Designing a minibinder against an ECF sigma-E factor

The target is the ECF RNA polymerase sigma-E factor from Planctomycetia.

Target sequence: MTAAQQTPDPEQFRSYLRLLARMQLPPRLVPKIDTSDVVQQTLIKAYQGLAGFRGSTEREMAGWLRQILANQLAHLVRDFGRQKRDAGRELPLAQVVDESSARLEAWLAAEQSSPSEHVQRSDLLLQLATGLESLPEDQREAVELHYCHGWTLAQIATHLHRTPPSVAGLVHRGLLKLRDQLAETSG

Starting binder: MSEFEAAFELFDRLFREGLREARREERRSGGRGDERDAELFYRLLDRYLHEMFRLILRIARERRRRR

Every structure and effect on binding described here is computed, so each is presumably a reasonable guess and none is a measurement.

Mutant 1. F53I, R58L and R61I alter the binder's second helix, where Phe53 rests on target Trp107, Tyr147 and Leu175, Arg58 grazes target Glu111, and Arg61 meets target Gln112. The mutant ranks about level with the start, which remains the running best. Ile53 keeps the same partners, Leu58 lies against Glu111, and Ile61 moves to target Leu124. The hydrophobic patch around position 53 seems not to require an aromatic ring.

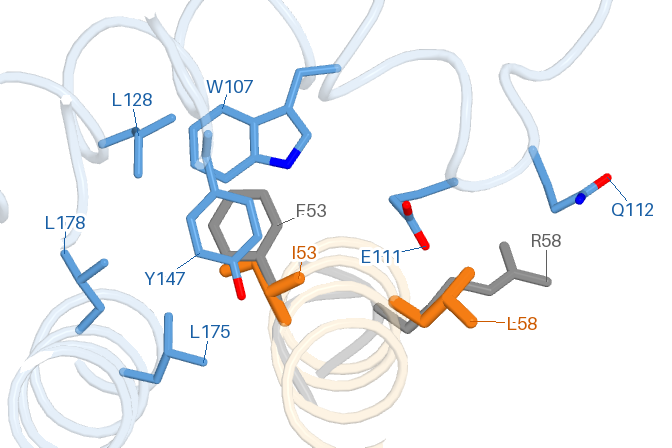
F53I and R58L near target Trp107, Glu111, Tyr147 and Leu175, with old side chains gray, new ones orange and target residues blue. In every panel, a dashed line is a polar contact in that particular model; some don't hold up in repeat predictions, and the text doesn't count them.

Mutant 2. E9Y in the first helix and R54Y in the second replace residues that form salt bridges with target Arg179 and Glu111, respectively. Predicted binding hardly changes, and neither mutation is kept. Tyr9 only brushes Arg179, while Tyr54 touches target Ala110 and hydrogen-bonds to Glu111. Either the bridges contribute little or the new contacts compensate.

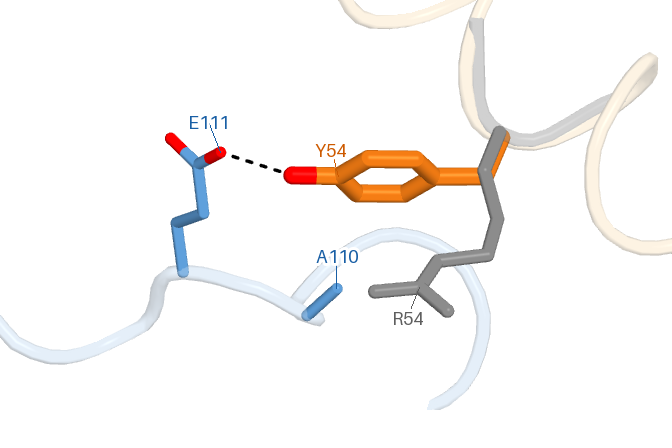
R54Y beside target Ala110 and Glu111.

Mutant 3. R23F changes a first-helix arginine that skims target Pro165 and Ser166, while F53Q and R61Q revisit the residues facing target Trp107 and Gln112. The ranking is much the same, so the start stays. Phe23 rests on Pro165, Gln61 reaches target Leu124, and Gln53 keeps the old contacts while hydrogen-bonding to the Trp107 backbone. That bond may offset the cost of placing an amide among hydrophobic groups.

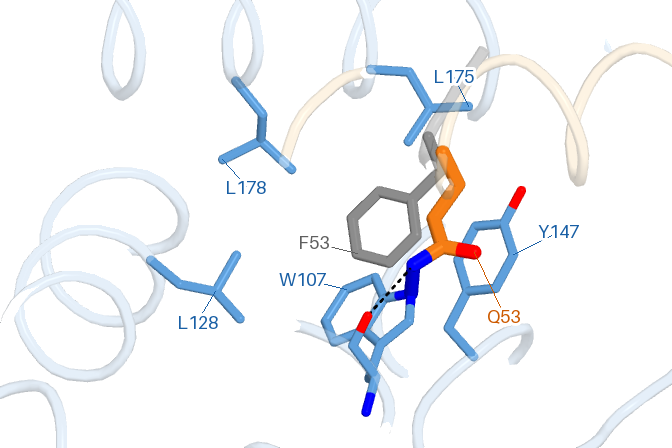
F53Q among target Trp107, Tyr147 and Leu175.

Mutant 4. H50D, I56M and R61L all fall in the second helix. His50 is just within reach of target Tyr147, Ile56 sits against target Leu175 and Arg179, and Arg61 meets target Gln112. This mutant is predicted to bind better and becomes the running best. Asp50 touches target Trp107 and hydrogen-bonds to His146, Met56 spans target Leu178, Arg179 and Leu182, and Leu61 settles among target Gln120, Arg121 and Leu124. Fuller coverage of the target's leucines plausibly helps, as may the hydrogen bond, but no single mutation can be credited.

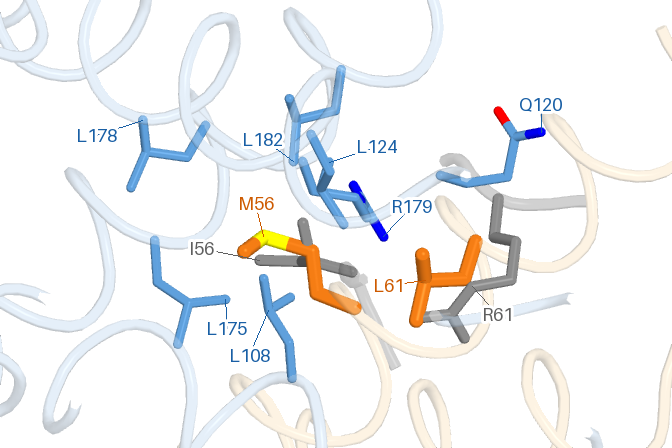
R61L and I56M with target Gln120, Leu124, Leu178, Arg179 and Leu182.

Mutant 5. R58N and R64W replace second-helix arginines. Arg58 hydrogen-bonds to target Ser113 and pairs with Glu117; Arg64 touches target Gln120, pairs with Asp123 and hydrogen-bonds to Gln127. The change is computed to be neutral and is dropped. Asn58 meets target Ala109, and Trp64 spreads over target Gln120, Asp123, Gln127 and Ser186. Its broad ring may make up for the lost polar bonds.

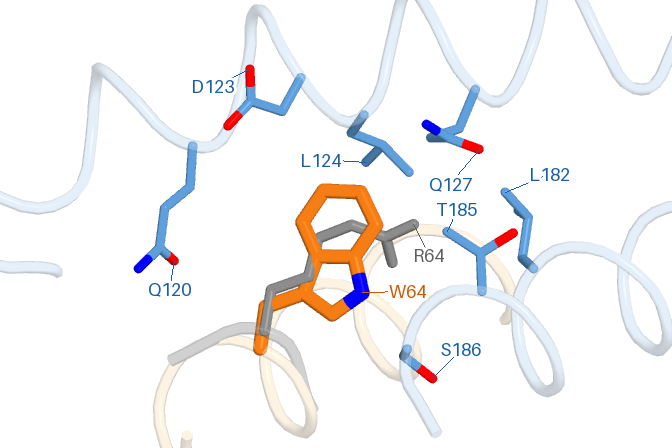
R64W against target Gln120, Asp123, Gln127 and Ser186.

Mutant 6. R16K, L45R and L61V come together. Arg16, in the first helix, leans on target His172; in the second, Leu45 grazes target Leu153 and Ala168, and Leu61 contacts target Gln120, Arg121 and Leu124. The result is a poorer predicted binder and is discarded. Lys16 still meets His172 and Arg45 rests on Ala168, but Val61 scarcely reaches the target, and binder Asp46 loses its hydrogen bond to the Leu153 backbone. Valine may be too short, or the charge at 45 may suit its nonpolar neighbors poorly.

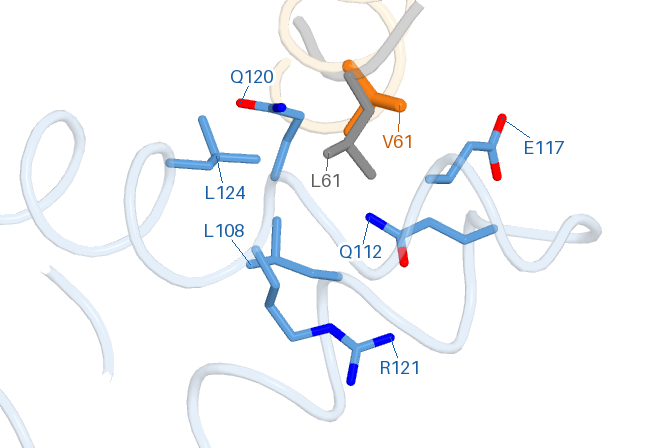
L61V near target Gln112, Gln120, Arg121 and Leu124.

Mutant 7. E9K, D46F and L61F alter the partner of target Arg179, a second-helix aspartate against target His146 and Leu153, and the leucine beside target Leu124. The mutant ranks alongside the running best, which stays. Lys9 makes no lasting contact, Phe46 covers target His146, Leu153 and Ala168, and Phe61 lies on target Glu117, Gln120 and Arg121. The salt bridge from position 9 again looks dispensable, and position 61 apparently has room for a ring.

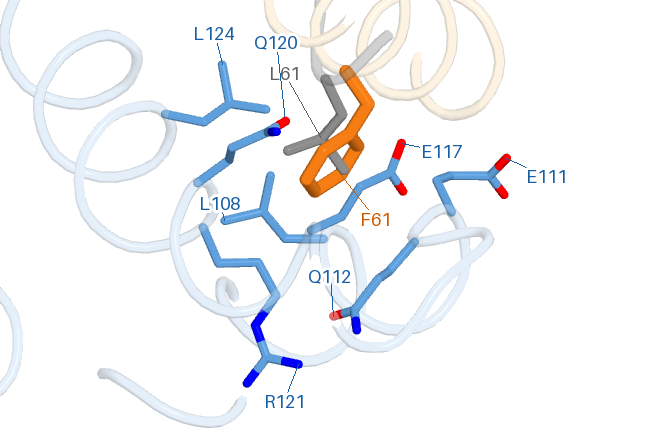
L61F with target Glu117, Gln120, Arg121 and Leu124.

Mutant 8. L19K and L49A replace a leucine in each helix. Leu19 rests on target Pro165, while Leu49 nestles among target Leu153, Val171 and His172, its backbone hydrogen-bonded to target Tyr147. The mutant is predicted to bind far worse and is rejected. It cannot be placed reliably on the target, so its contacts are unknown. Alanine probably leaves a hollow in the middle of the interface, although the charged lysine could share the blame.

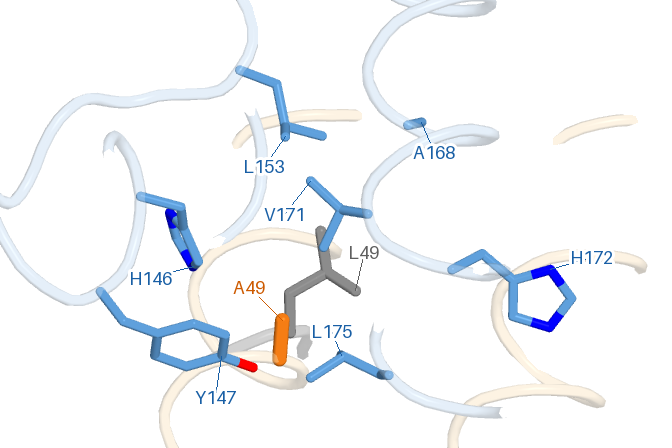
L49A amid target Tyr147, Leu153, Val171 and His172.

Mutant 9. G18T in the first helix and R47F in the second change residues with no persistent target contact. The pair is computed to be favorable, and both mutations join the running best. Neither new residue engages the target. Elsewhere, target Glu117 loses both a salt bridge with binder Arg58 and a close approach to the like-charged binder Glu62. The contacts do not clearly explain the gain; replacing a flexible glycine may steady the helix.

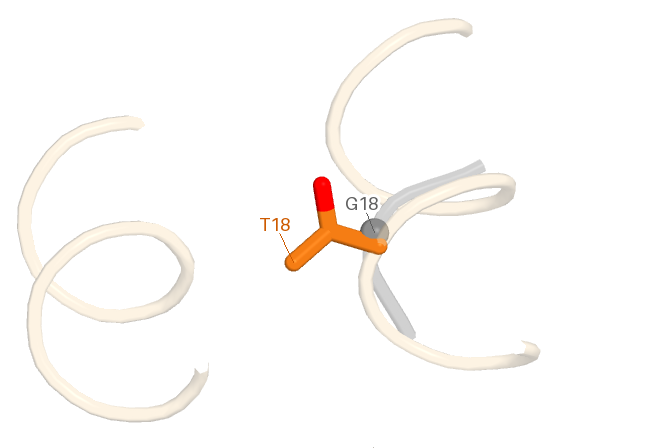
G18T, with no target residue near enough to draw.

Mutant 10. D12S, R20V and E26Q lie along the first helix, where Asp12 hydrogen-bonds to target His172, Arg20 has no regular partner, and Glu26 hydrogen-bonds to target Thr163. With predicted binding essentially unchanged, none is carried forward. Ser12 preserves the bond to His172, Val20 stays clear, and Gln26 shifts to target Pro165. A small polar group at 12 appears sufficient even without a charge.

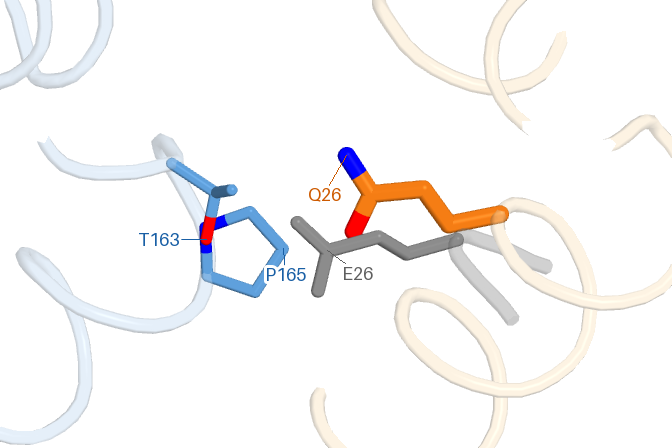
E26Q beside target Thr163 and Pro165.

Mutant 11. L49Y enlarges the leucine among target Leu153, Val171 and His172, and R64K changes the arginine bonded to target Asp123, Gln127 and Thr185. This mutant ranks lower and is set aside. Tyr49 leaves Leu153, adds target His146 and Leu175, and hydrogen-bonds to the Val171 backbone. Lys64 keeps its partners except Thr185. Extra contacts need not mean a better fit: the ring may crowd its site, though the lysine could also cost something.

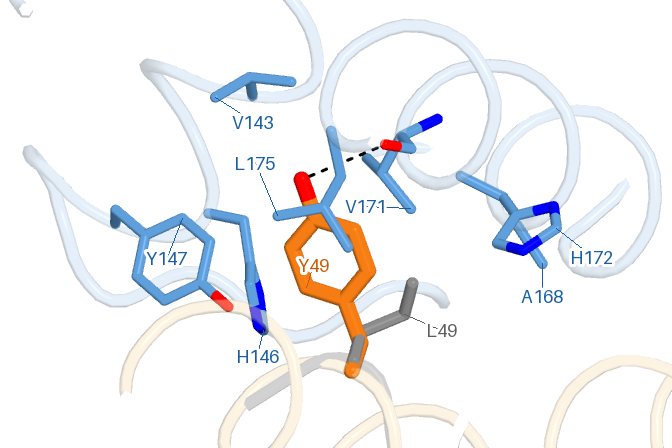
L49Y among target His146, Tyr147, Val171, His172 and Leu175.

Mutant 12. L19H, E26Q and Y42N surround the start of a target helix. Leu19 touches target Pro165, Glu26 bonds to target Thr163, and Tyr42, in the second helix, covers target Pro164 and Pro165. The computed effect is negligible, so the running best stands. His19 hydrogen-bonds to the Pro165 backbone, Gln26 touches Thr163, and Asn42 retains Pro164. This edge seems to accept polar side chains, perhaps because water can still reach them.

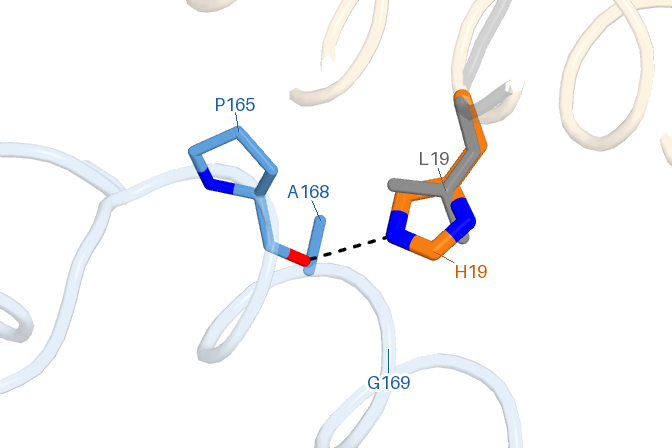
L19H near target Pro165, Ala168 and Gly169.

Mutant 13. R16F, E26V and L49Y replace the arginine on target His172, the glutamate bonded to target Thr163, and the leucine against target Leu153, Val171 and His172. A much poorer predicted binder results, and it is not kept. Phe16 loses steady contact, Val26 moves to target Pro165, and Tyr49 meets target His146, Tyr147, Val171 and Leu175. Binder positions 16, 49 and 52 all let go of His172, which may explain why the drop exceeds that of mutant 11.

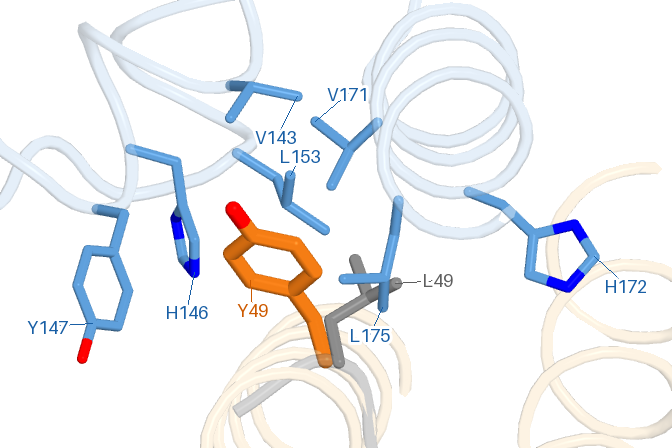
L49Y with target His146, Tyr147, Leu153, Val171 and His172.

Mutant 14. M52F and L61M act on the second helix, where Met52 lies across target His172 and Leu175 and Leu61 contacts target Gln120, Arg121 and Leu124. The combination is computed to be unfavorable and is dropped. Met61 keeps those partners and adds target Glu117, whereas Phe52 holds His172 but loses Leu175. A rigid ring may follow this surface less well than flexible methionine, though neither mutation is tested alone.

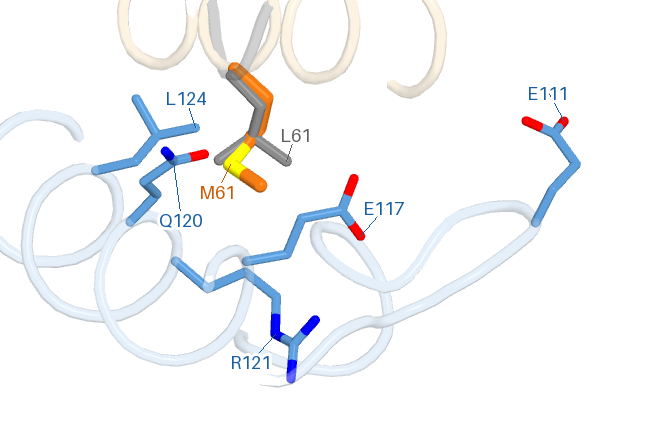
L61M against target Glu117, Gln120, Arg121 and Leu124.

Mutant 15. L19H and Y42N return with E35P. Leu19 and Tyr42 together cover target Pro164 and Pro165, while Glu35, in a binder loop, has no stable target contact. The mutant ranks about even with the running best and does not replace it. His19 again bonds to the Pro165 backbone, Asn42 touches Pro164, and Pro35 stays off the target. This supports the idea of a tolerant edge.

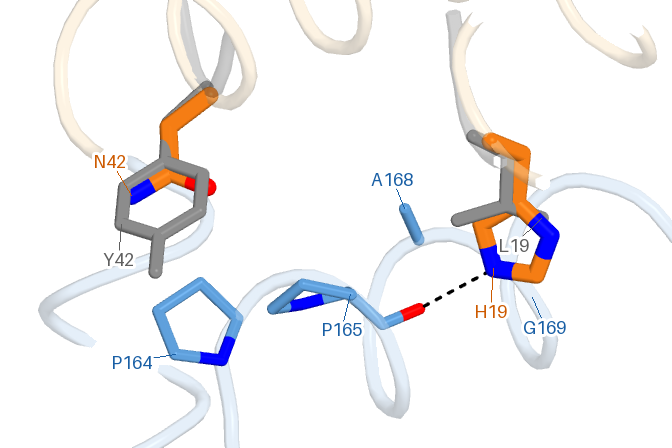
Y42N and L19H beside target Pro164, Pro165 and Ala168.

Mutant 16. F8W, E26A and R64E change a first-helix phenylalanine on target Leu176 and Arg179, the glutamate bonded to target Thr163, and the arginine paired with target Asp123. Predicted binding holds roughly steady, and the mutations are left behind. Trp8 retains only Arg179, Ala26 loses contact, and Glu64 touches only target Gln120. The lost polar bonds may matter little, or be offset as binder Leu57 reaches target Leu124 and binder Arg58 pairs with target Glu117.

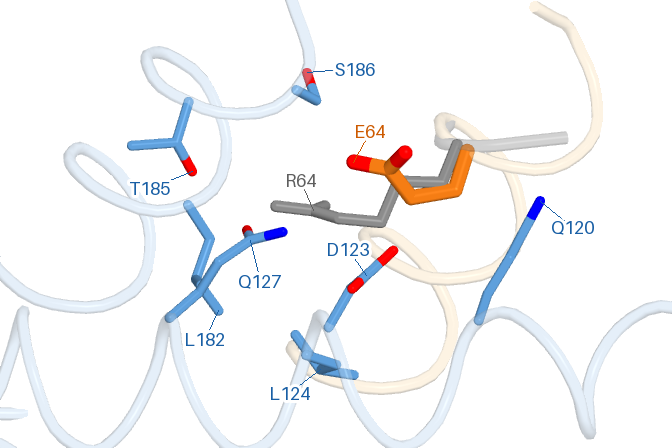
R64E near target Gln120, Asp123, Gln127 and Thr185.

The overall best is mutant 9, which carries G18T, R47F, H50D, I56M and R61L. It is predicted to bind better than the start, with a confidently modelled interface.

Final binder: MSEFEAAFELFDRLFRETLREARREERRSGGRGDERDAELFYRLLDFYLDEMFRLMLRIALERRRRR

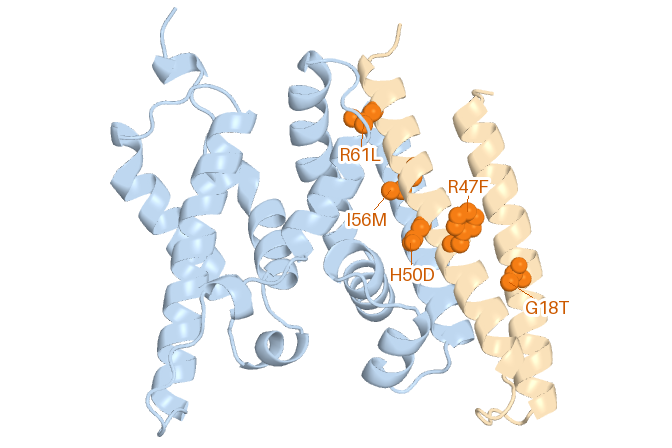
The final complex, with the target pale blue, the binder pale orange and side chains that differ from the start as orange spheres.

The predictions favor a largely hydrophobic face on the binder's second helix. At its center, Leu49 fits against target Leu153, Val171 and His172, flexible Met52 spans target His172 and Leu175, and Phe53 covers target Trp107 and Tyr147. Asp50, Met56 and Leu61 are favored as a group, supplying a hydrogen bond to target His146 and nonpolar cover for target Leu178, Leu182 and Leu124. From the first helix, target His172 appears to suit a small hydrogen-bonding residue at 12 and arginine at 16. Thr18 and Phe47 are favored together despite lying off the interface.

The outlying polar contacts from binder positions 9, 26 and 64 seem negotiable, and position 53 accepts isoleucine or glutamine in the combinations tried. The changes to avoid, each inferred from mutants with other mutations too, are alanine or tyrosine at 49, phenylalanine at 16 or 52, arginine at 45 and a short valine at 61. Above all, the predictions favor a medium-sized aliphatic side chain at 49, with its neighbors keeping close contact with target His172.